Engineer: What is the target?

Analyst: A bacterial cysteine-rich CPCC domain-containing protein, possibly just one domain of it. The binder is a 64-residue minibinder.

Engineer: These are the sequences.

Target: MTTPADCPDYPCRVCGYDLEEPPWGPDDASPSYLICDCCGAEAGLDDLDRAAATHYRDKWLADGASWFDPRARPPDWDVQAQLACVPPGFRAL

Starting binder: NELREFRLALRVIALIYFRRNGLTDINERKRVINYFSKRYIRLHKEGKVTAAEMIELVRKELLQ

In silico complex, binder last:
């Protein structure tokens, strides 16, 4: 279980991965078109709202939660811990 | 802002490249875009290229 203090400042709306820059800009309203190294979601295309992010996440998980860029995958990666860092407004349910 | 503009310009340039090379796979297209995006944004953050230079260099590399 991950606490909020352990989550990155700039989590991917789909998978919670640390994007290291705001995917929707400092105002959370200006999509950057950054592609998440973990799930491959594009900020501004795949993550417009809760429904879109949930749809992409469900497909990504069903496909085995494969890394878009495997070189970015940390050792001992814990997908459930990372998913706990998805912003609350973009989680399922 | 400059990174957003670069990422948009890269996508326009890359569409021409994809058409010329018959590249239709969505994942492969995403990987091409991501490769150039990361490479040039890194150079920009290191102070080695301006935003305008990133766009021109990507155009030359992909379309020349």
């Amino acid at each position: 279980m991950t606490t909020p203090a352990d989550c990155p400042d700039y989590p991917c709306r789909v998978c919670g991965y640390d994007l290291e820059e705001p995917p929707w800009g400092p105002d959370d309203a200006s999509p950057s078109y950054l592609i998440c190294d973990c799930c491959g979601a594009e900020a501004g295309l795949d993550d417009l709202d809760r429904a879109a992010a949930t749809h992409y996440r469900d497909k990504w998980l069903a496909d085995g939660a494969s890394w878009f860029d495997p070189r970015a995958r940390p050792p001992d990666w814990d997908v459930q811990a990372q998913l706990a860092c998805v912003p609350p407004g973009f989680r399922a349910l | 802002n400059e990174l957003r503009e670069f990422r948009l310009a890269l996508r326009v340039i890359a569409l021409i490249y994809f058409r010329r090379n018959g590249l239709t796979d969505i994942n492969e297209r995403k990987r091409v875009i991501n490769y150039f995006s990361k490479r040039y944004i890194r150079l920009h953050k290191e102070g080695k290229v301006t935003a305008a230079e990133m766009i021109e260099l990507v155009r030359k590399e992909l379309l020349q």

Where do they meet?

Analyst: On a site made mostly of strands and loops, with acidic residues, including E21, D37, E42, D46 and D69, around the aromatic Y33 and F68. The binder's first helix lies by the target's Y33, and its second by F68. All structures and binding effects here are computed predictions, not laboratory measurements.

Engineer: The first variant is R7W/R11S. The binder's R7 forms a salt bridge with the target's E21, hydrogen-bonds to the S32 backbone and rests against Y33 and L34. Its R11 pairs with E42 and holds Y33 by the ring and backbone. In the model, does the complex tighten or loosen?

Analyst: It loosens greatly, and no reliable placement emerges. Neither replacement can form a salt bridge, a likely cause, though their effects can't be separated.

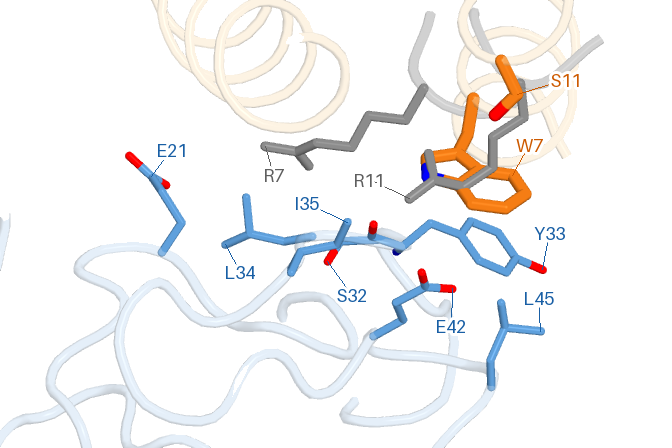
R7W/R11S near the target's E21, Y33 and E42, with old side chains in gray, new ones in orange and target residues in blue. These views use one predicted model apiece and draw its polar contacts as dashes; only those that persist from model to model count as bonds in the text.

Engineer: K38 bridges the target's D37 and D69. Should I expect K38M to boost binding?

Analyst: No, expect a steep decline, with the binder's position left uncertain. Methionine has similar length but no charge, which suggests that those aspartates need a positive partner.

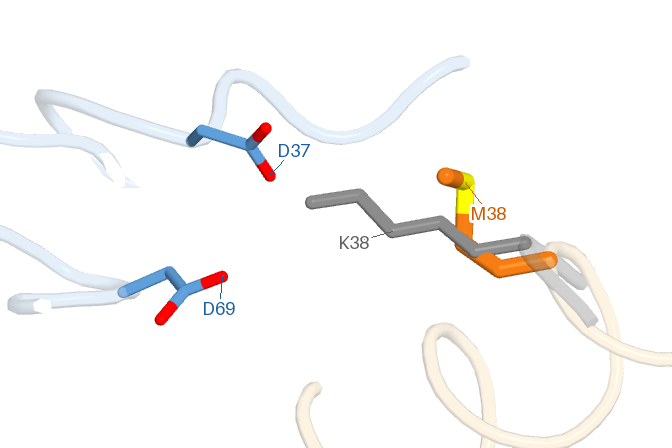
K38M beside the target's D37 and D69.

Engineer: Neither L3 nor N27 keeps steady contact with the target. Is predicted binding gained or reduced with L3K/N27I?

Analyst: Gained, in the prediction, so this variant becomes the current lead. K3 forms a salt bridge with the target's E21, while I27 stays out of the interface. The added charge pair is a plausible reason, but neither substitution appears alone.

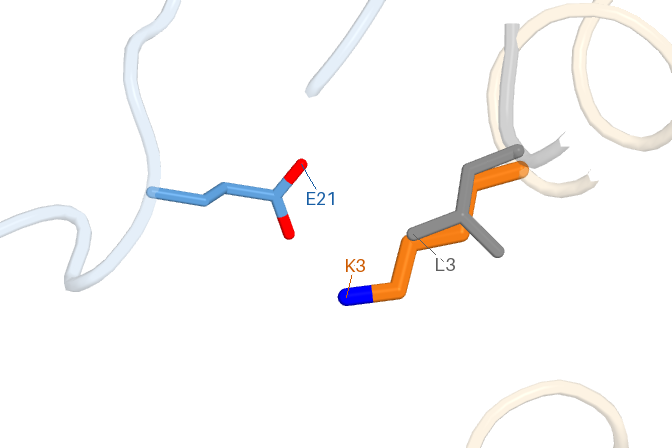
L3K beside the target's E21.

Engineer: R4 hydrogen-bonds to the target's P31 backbone and leans on Y33. K30 pairs with D46, hydrogen-bonds to Y56 and the G40 backbone, and lies against I35 and F68. Is the binder predicted to bind better or worse after R4W/K30E?

Analyst: Far worse, apparently; the model finds no convincing arrangement. Glutamate would probably repel the target's D46, and tryptophan may fit poorly by P31.

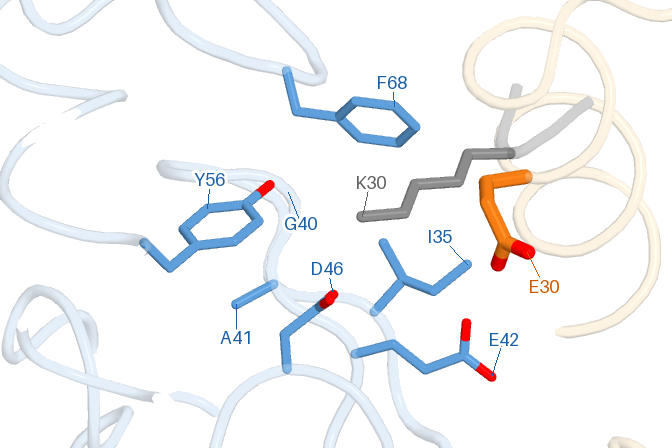
K30E near the target's G40, D46 and Y56, with the variant overlaid on the earlier design's pose.

Engineer: Does R11M/K30E, changing the partners of the target's E42 and D46, leave modelled binding intact?

Analyst: No, it severely impairs predicted binding, and the docking is unclear. Losing both positive charges could explain it, but K30E's own share remains unknown.

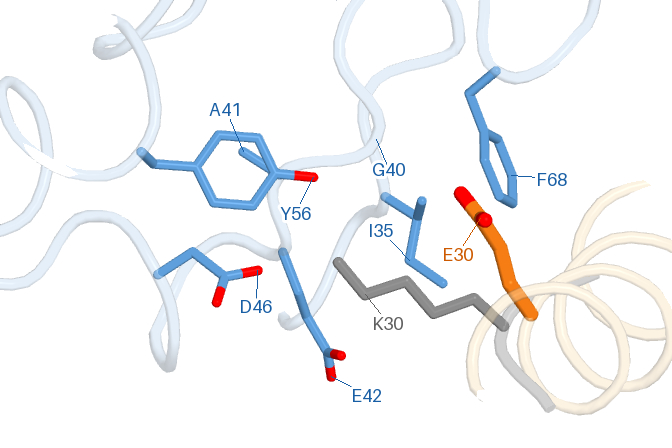
K30E among the target's E42, D46 and F68, superimposed on the earlier design's pose.

Engineer: Suppose someone swapped in R4K/K38R, at the residues facing the target's P31 and its D37 and D69. Would that be an upgrade?

Analyst: No, a large predicted downgrade. R38 keeps the salt bridges, but K4 only grazes the target's S30, P31 and S32, and the binder's R7 loses its hydrogen bond to S32. That casts suspicion on R4K without isolating it: charge alone may not replace arginine's reach and hydrogen bonding.

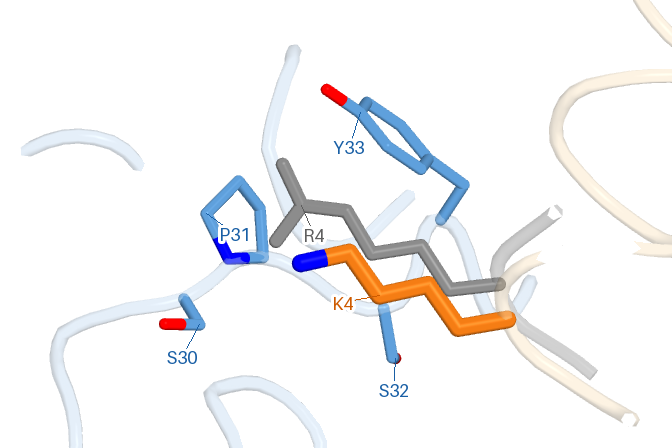
R4K by the target's S30, P31, S32 and Y33.

Engineer: L8, like R4, sits against the target's Y33. Does R4Q/L8D tighten or loosen the modelled complex?

Analyst: It loosens it sharply, leaving no dependable binding mode. Aspartate puts charge where leucine covered an aromatic ring, and glutamine may fall short of P31. Either could contribute.

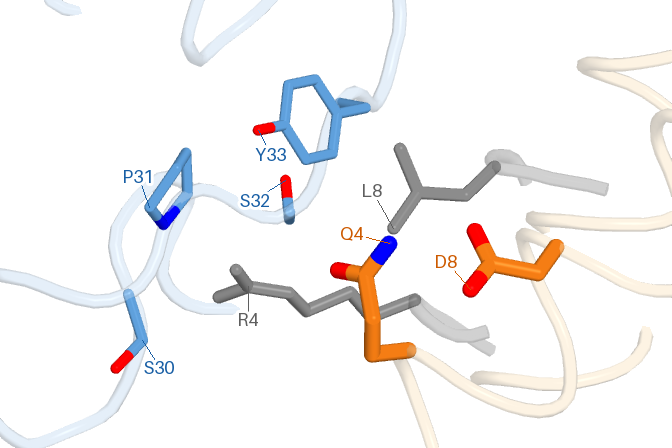
R4Q/L8D near the target's P31 and Y33.

Engineer: R31 contacts the target's F68 and hydrogen-bonds to its backbone, while R7 pairs with E21. Should I expect a boost from R7K/R31E?

Analyst: No, expect a major decline, with no trustworthy complex. Lysine may not reproduce R7's contacts, and glutamate adds negative charge near an acidic surface.

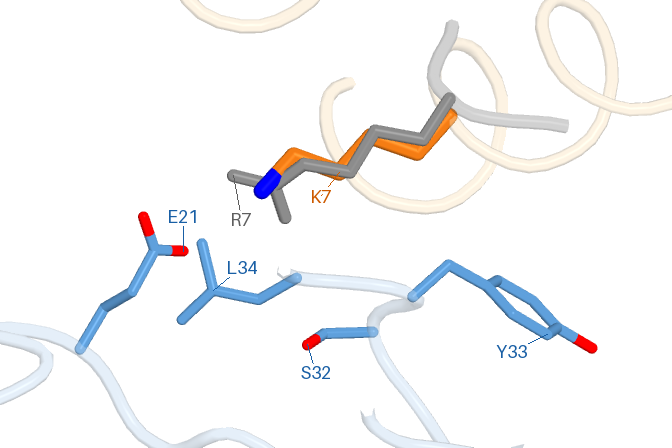
R7K near the target's E21, S32, Y33 and L34.

Engineer: Is computed binding gained or reduced with R7E alone, at the arginine linking the target's E21, S32, Y33 and L34?

Analyst: Greatly reduced, the model says. E7 retains only the contact with Y33. The lost bonds, and likely repulsion from E21, point to R7 as an anchor.

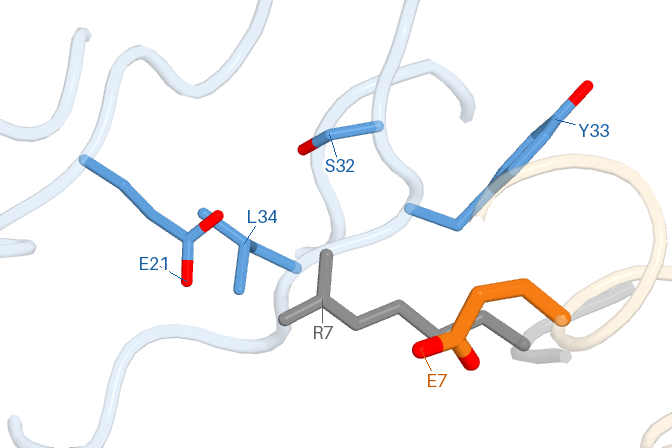
R7E beside the target's E21, S32 and Y33.

Engineer: R11 holds the target's Y33 and E42, and R31 holds F68. Would predicted binding be better or worse after R11V/R31Q?

Analyst: Much worse, by prediction, and the binder has no clear resting place. Short, uncharged valine cannot pair with E42, though glutamine may also play a part.

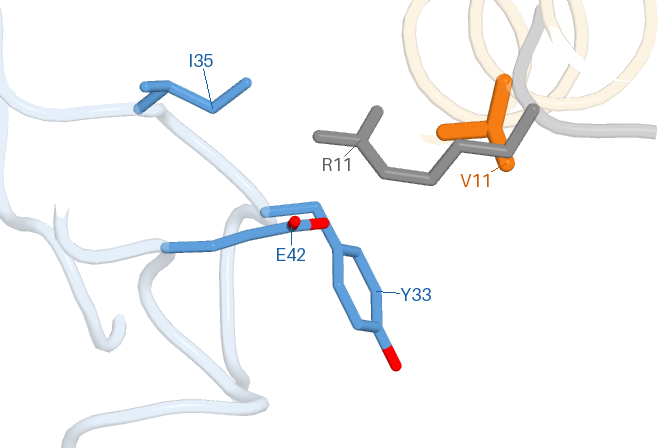
R11V near the target's Y33, I35 and E42, shown on the earlier design's pose.

Engineer: Does R7L/K30W, replacing the partners of the target's E21 and D46, leave computed binding intact?

Analyst: No, predicted binding suffers badly and the geometry is unresolved. Hydrophobic replacements presumably leave those acids unsatisfied, and tryptophan may crowd the space by G40 and Y56.

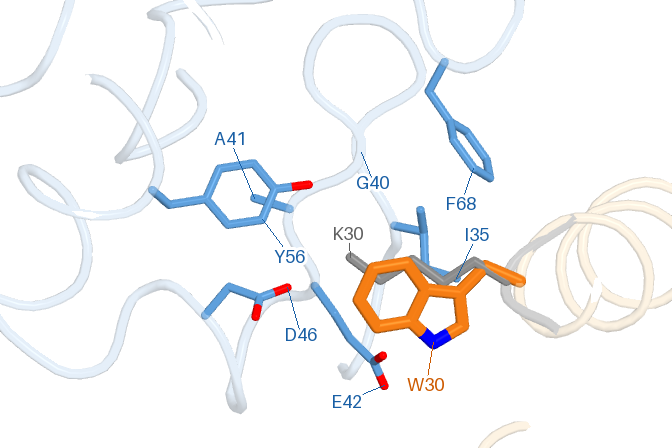
K30W near the target's G40, D46 and Y56, overlaid on the earlier design's pose.

Engineer: Suppose R31H replaces the arginine that meets the target's F68 and its backbone. Is that an upgrade?

Analyst: Yes, a predicted upgrade, carried forward into the current lead. H31 stays against F68 without the hydrogen bond, so that bond seems dispensable. A compact ring may suit the phenylalanine better.

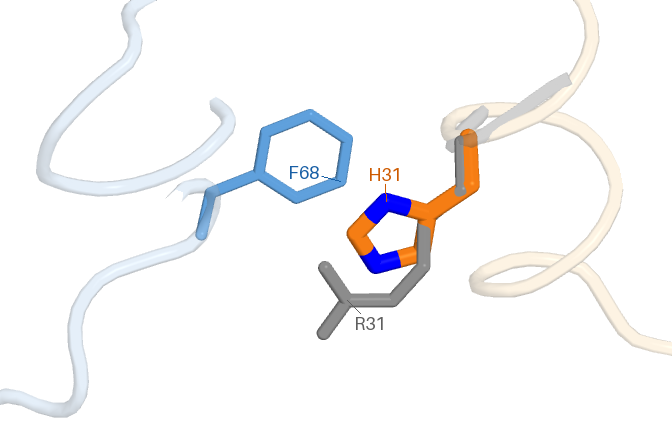
R31H against the target's F68.

Engineer: R11 still engages the target's Y33 and E42. In the model, does R11M alone tighten or loosen the complex?

Analyst: It loosens it drastically, and no credible placement remains. Methionine offers a long nonpolar chain but no salt bridge or comparable hydrogen bonding, so arginine's charged tip probably matters.

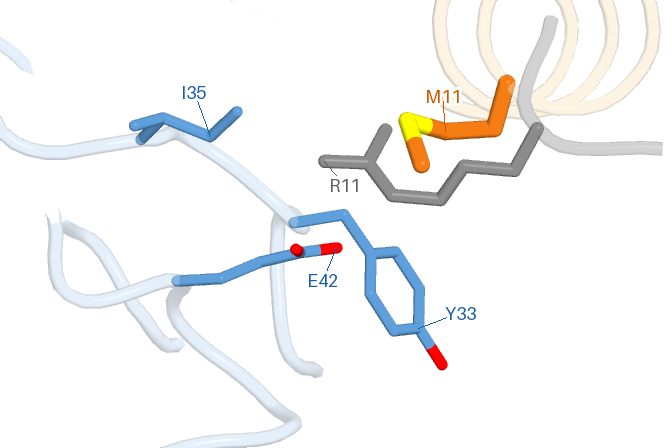
R11M near the target's Y33 and E42, superimposed on the earlier design's pose.

Engineer: Should I expect a boost from K38Y, at the lysine spanning the target's D37 and D69?

Analyst: No, expect a large decline. Y38 touches and hydrogen-bonds to D37, but the salt bridges are gone. As with methionine, a neutral side chain seems a poor match for these aspartates.

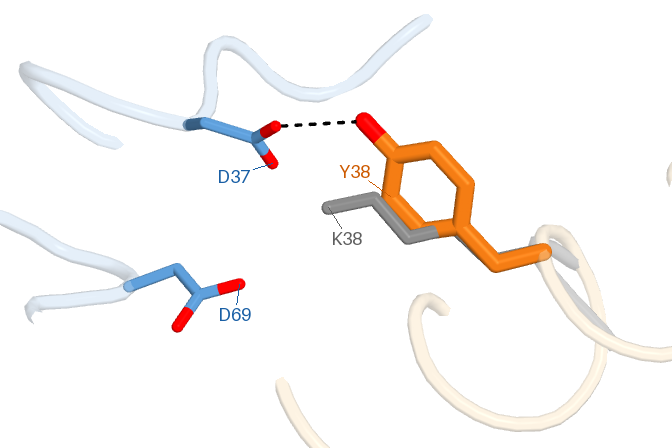
K38Y beside the target's D37 and D69.

Engineer: Is modelled binding gained or reduced with R4E, where arginine contacts the target's P31 backbone and Y33?

Analyst: Heavily reduced in the prediction. E4 merely rests against the target's S32, and the binder's R7 again loses its hydrogen bond there. R4 may help seat the helix so that R7 can engage.

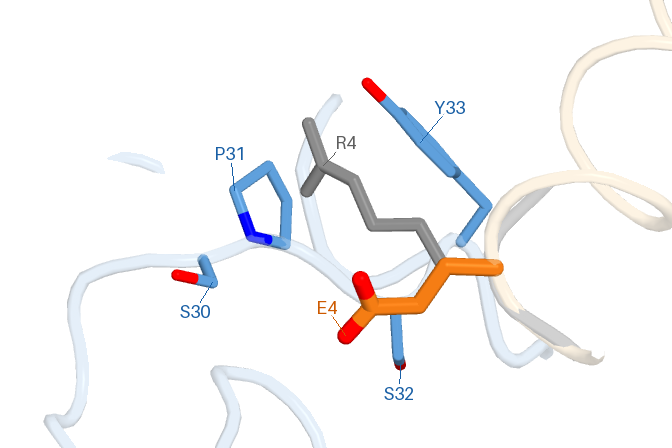
R4E by the target's P31, S32 and Y33.

Engineer: The binder's V12 has no steady target contact, and its I33 lies against the target's I35. Is it expected to bind better or worse after V12E/I33L?

Analyst: Better, according to the prediction, and both substitutions join the current lead. E12 makes no lasting contact and L33 only brushes I35, so the contacts don't explain the predicted gain. Both new residues generally favor helices, which might help.

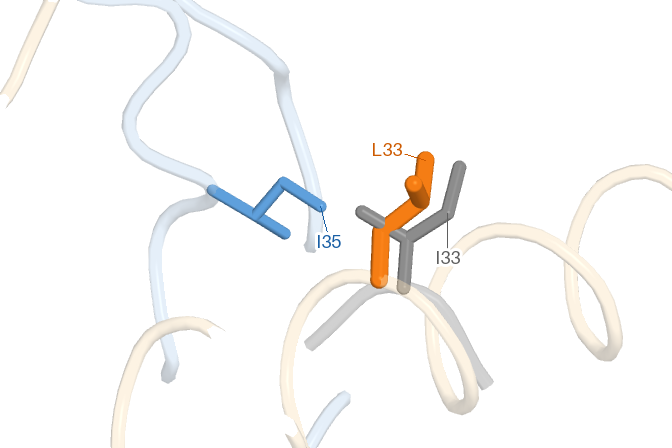
I33L beside the target's I35.

Engineer: K3 pairs with the target's E21, and R4 contacts P31 and Y33. Does K3Y/R4W leave predicted binding intact?

Analyst: No, it strongly impairs modelled binding. Y3 hardly reaches E21, and W4 lies against the target's S32 without the hydrogen bond to P31. Aromatic bulk seems not to compensate for the lost polar contacts.

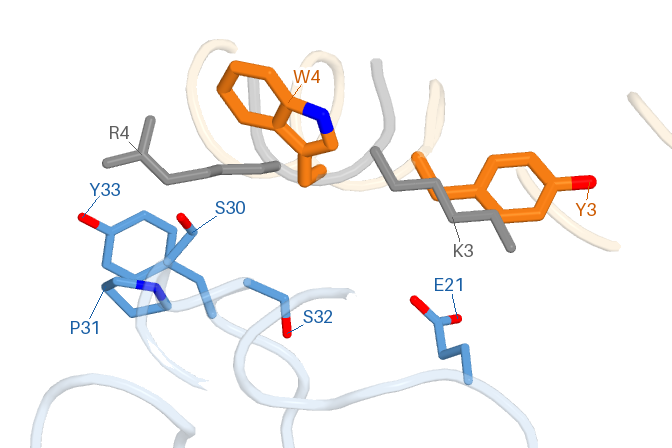
K3Y/R4W near the target's E21, P31 and S32.

Engineer: The binder's H31 rests on the target's F68. Would swapping in H31E be an upgrade?

Analyst: No, a predicted downgrade. E31 still meets F68; the binder's R4 gains contact with the target's S30, and its N34 loses contact with I35. Glutamate lacks histidine's ring and may be unwelcome near the target's D69.

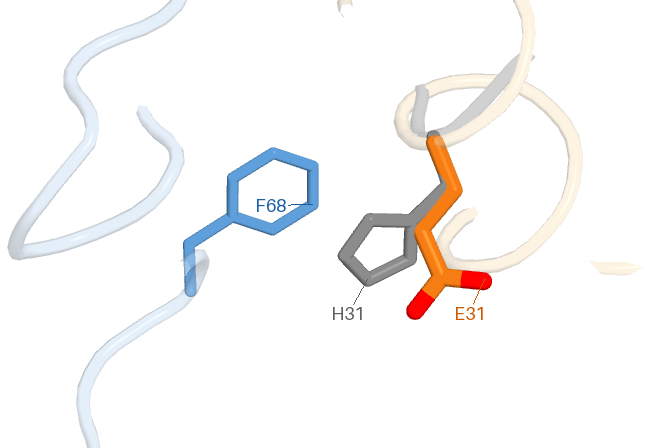
H31E against the target's F68.

Engineer: The binder's N34 touches the target's I35 and F68. Does N34S tighten or loosen the modelled complex?

Analyst: It tightens it, and the substitution stays. S34 keeps the F68 contact, and the binder's L33 settles against I35, although R4 leaves the target's Y33. The smaller side chain may let the second helix sit more snugly.

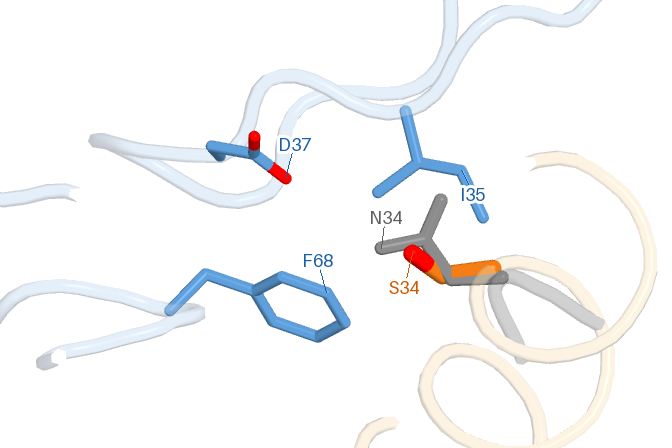
N34S near the target's I35, D37 and F68.

Engineer: Which design is best overall?

Analyst: That one, carrying L3K/V12E/N27I/R31H/I33L/N34S. It is predicted to bind far better than the start, with a confidently modelled interface.

Final binder: NEKREFRLALREIALIYFRRNGLTDIIERKHVLSYFSKRYIRLHKEGKVTAAEMIELVRKELLQ

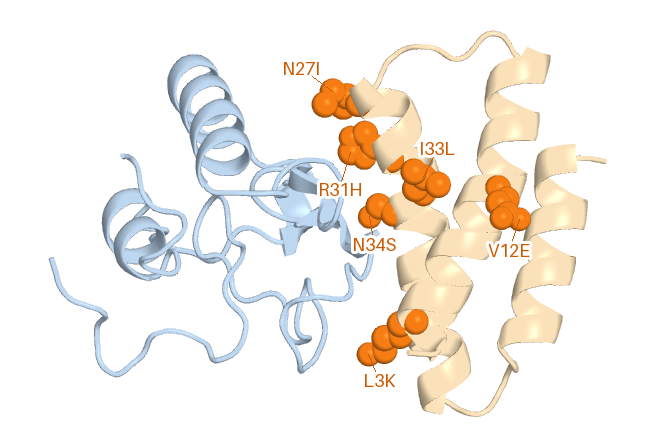
The final complex, with the target in pale blue, the binder in pale orange and side chains that differ from the start as orange spheres.

Engineer: What does this target want from a binder?

Analyst: The predictions favor positive side chains matched to its acids: R7 and probably K3 for E21, R11 for E42, K38 for D37 and D69, and K30 for D46, though K30 never changes alone. They also favor arginine at binder position 4, hydrogen-bonded to the target's P31 backbone.

Between those anchors, the favored design has L8 against the target's Y33, L33 against I35, and compact H31 and S34 against F68. The predictions argue against making the anchors neutral or acidic, placing glutamate at binder position 31, or assuming that lysine and arginine are interchangeable.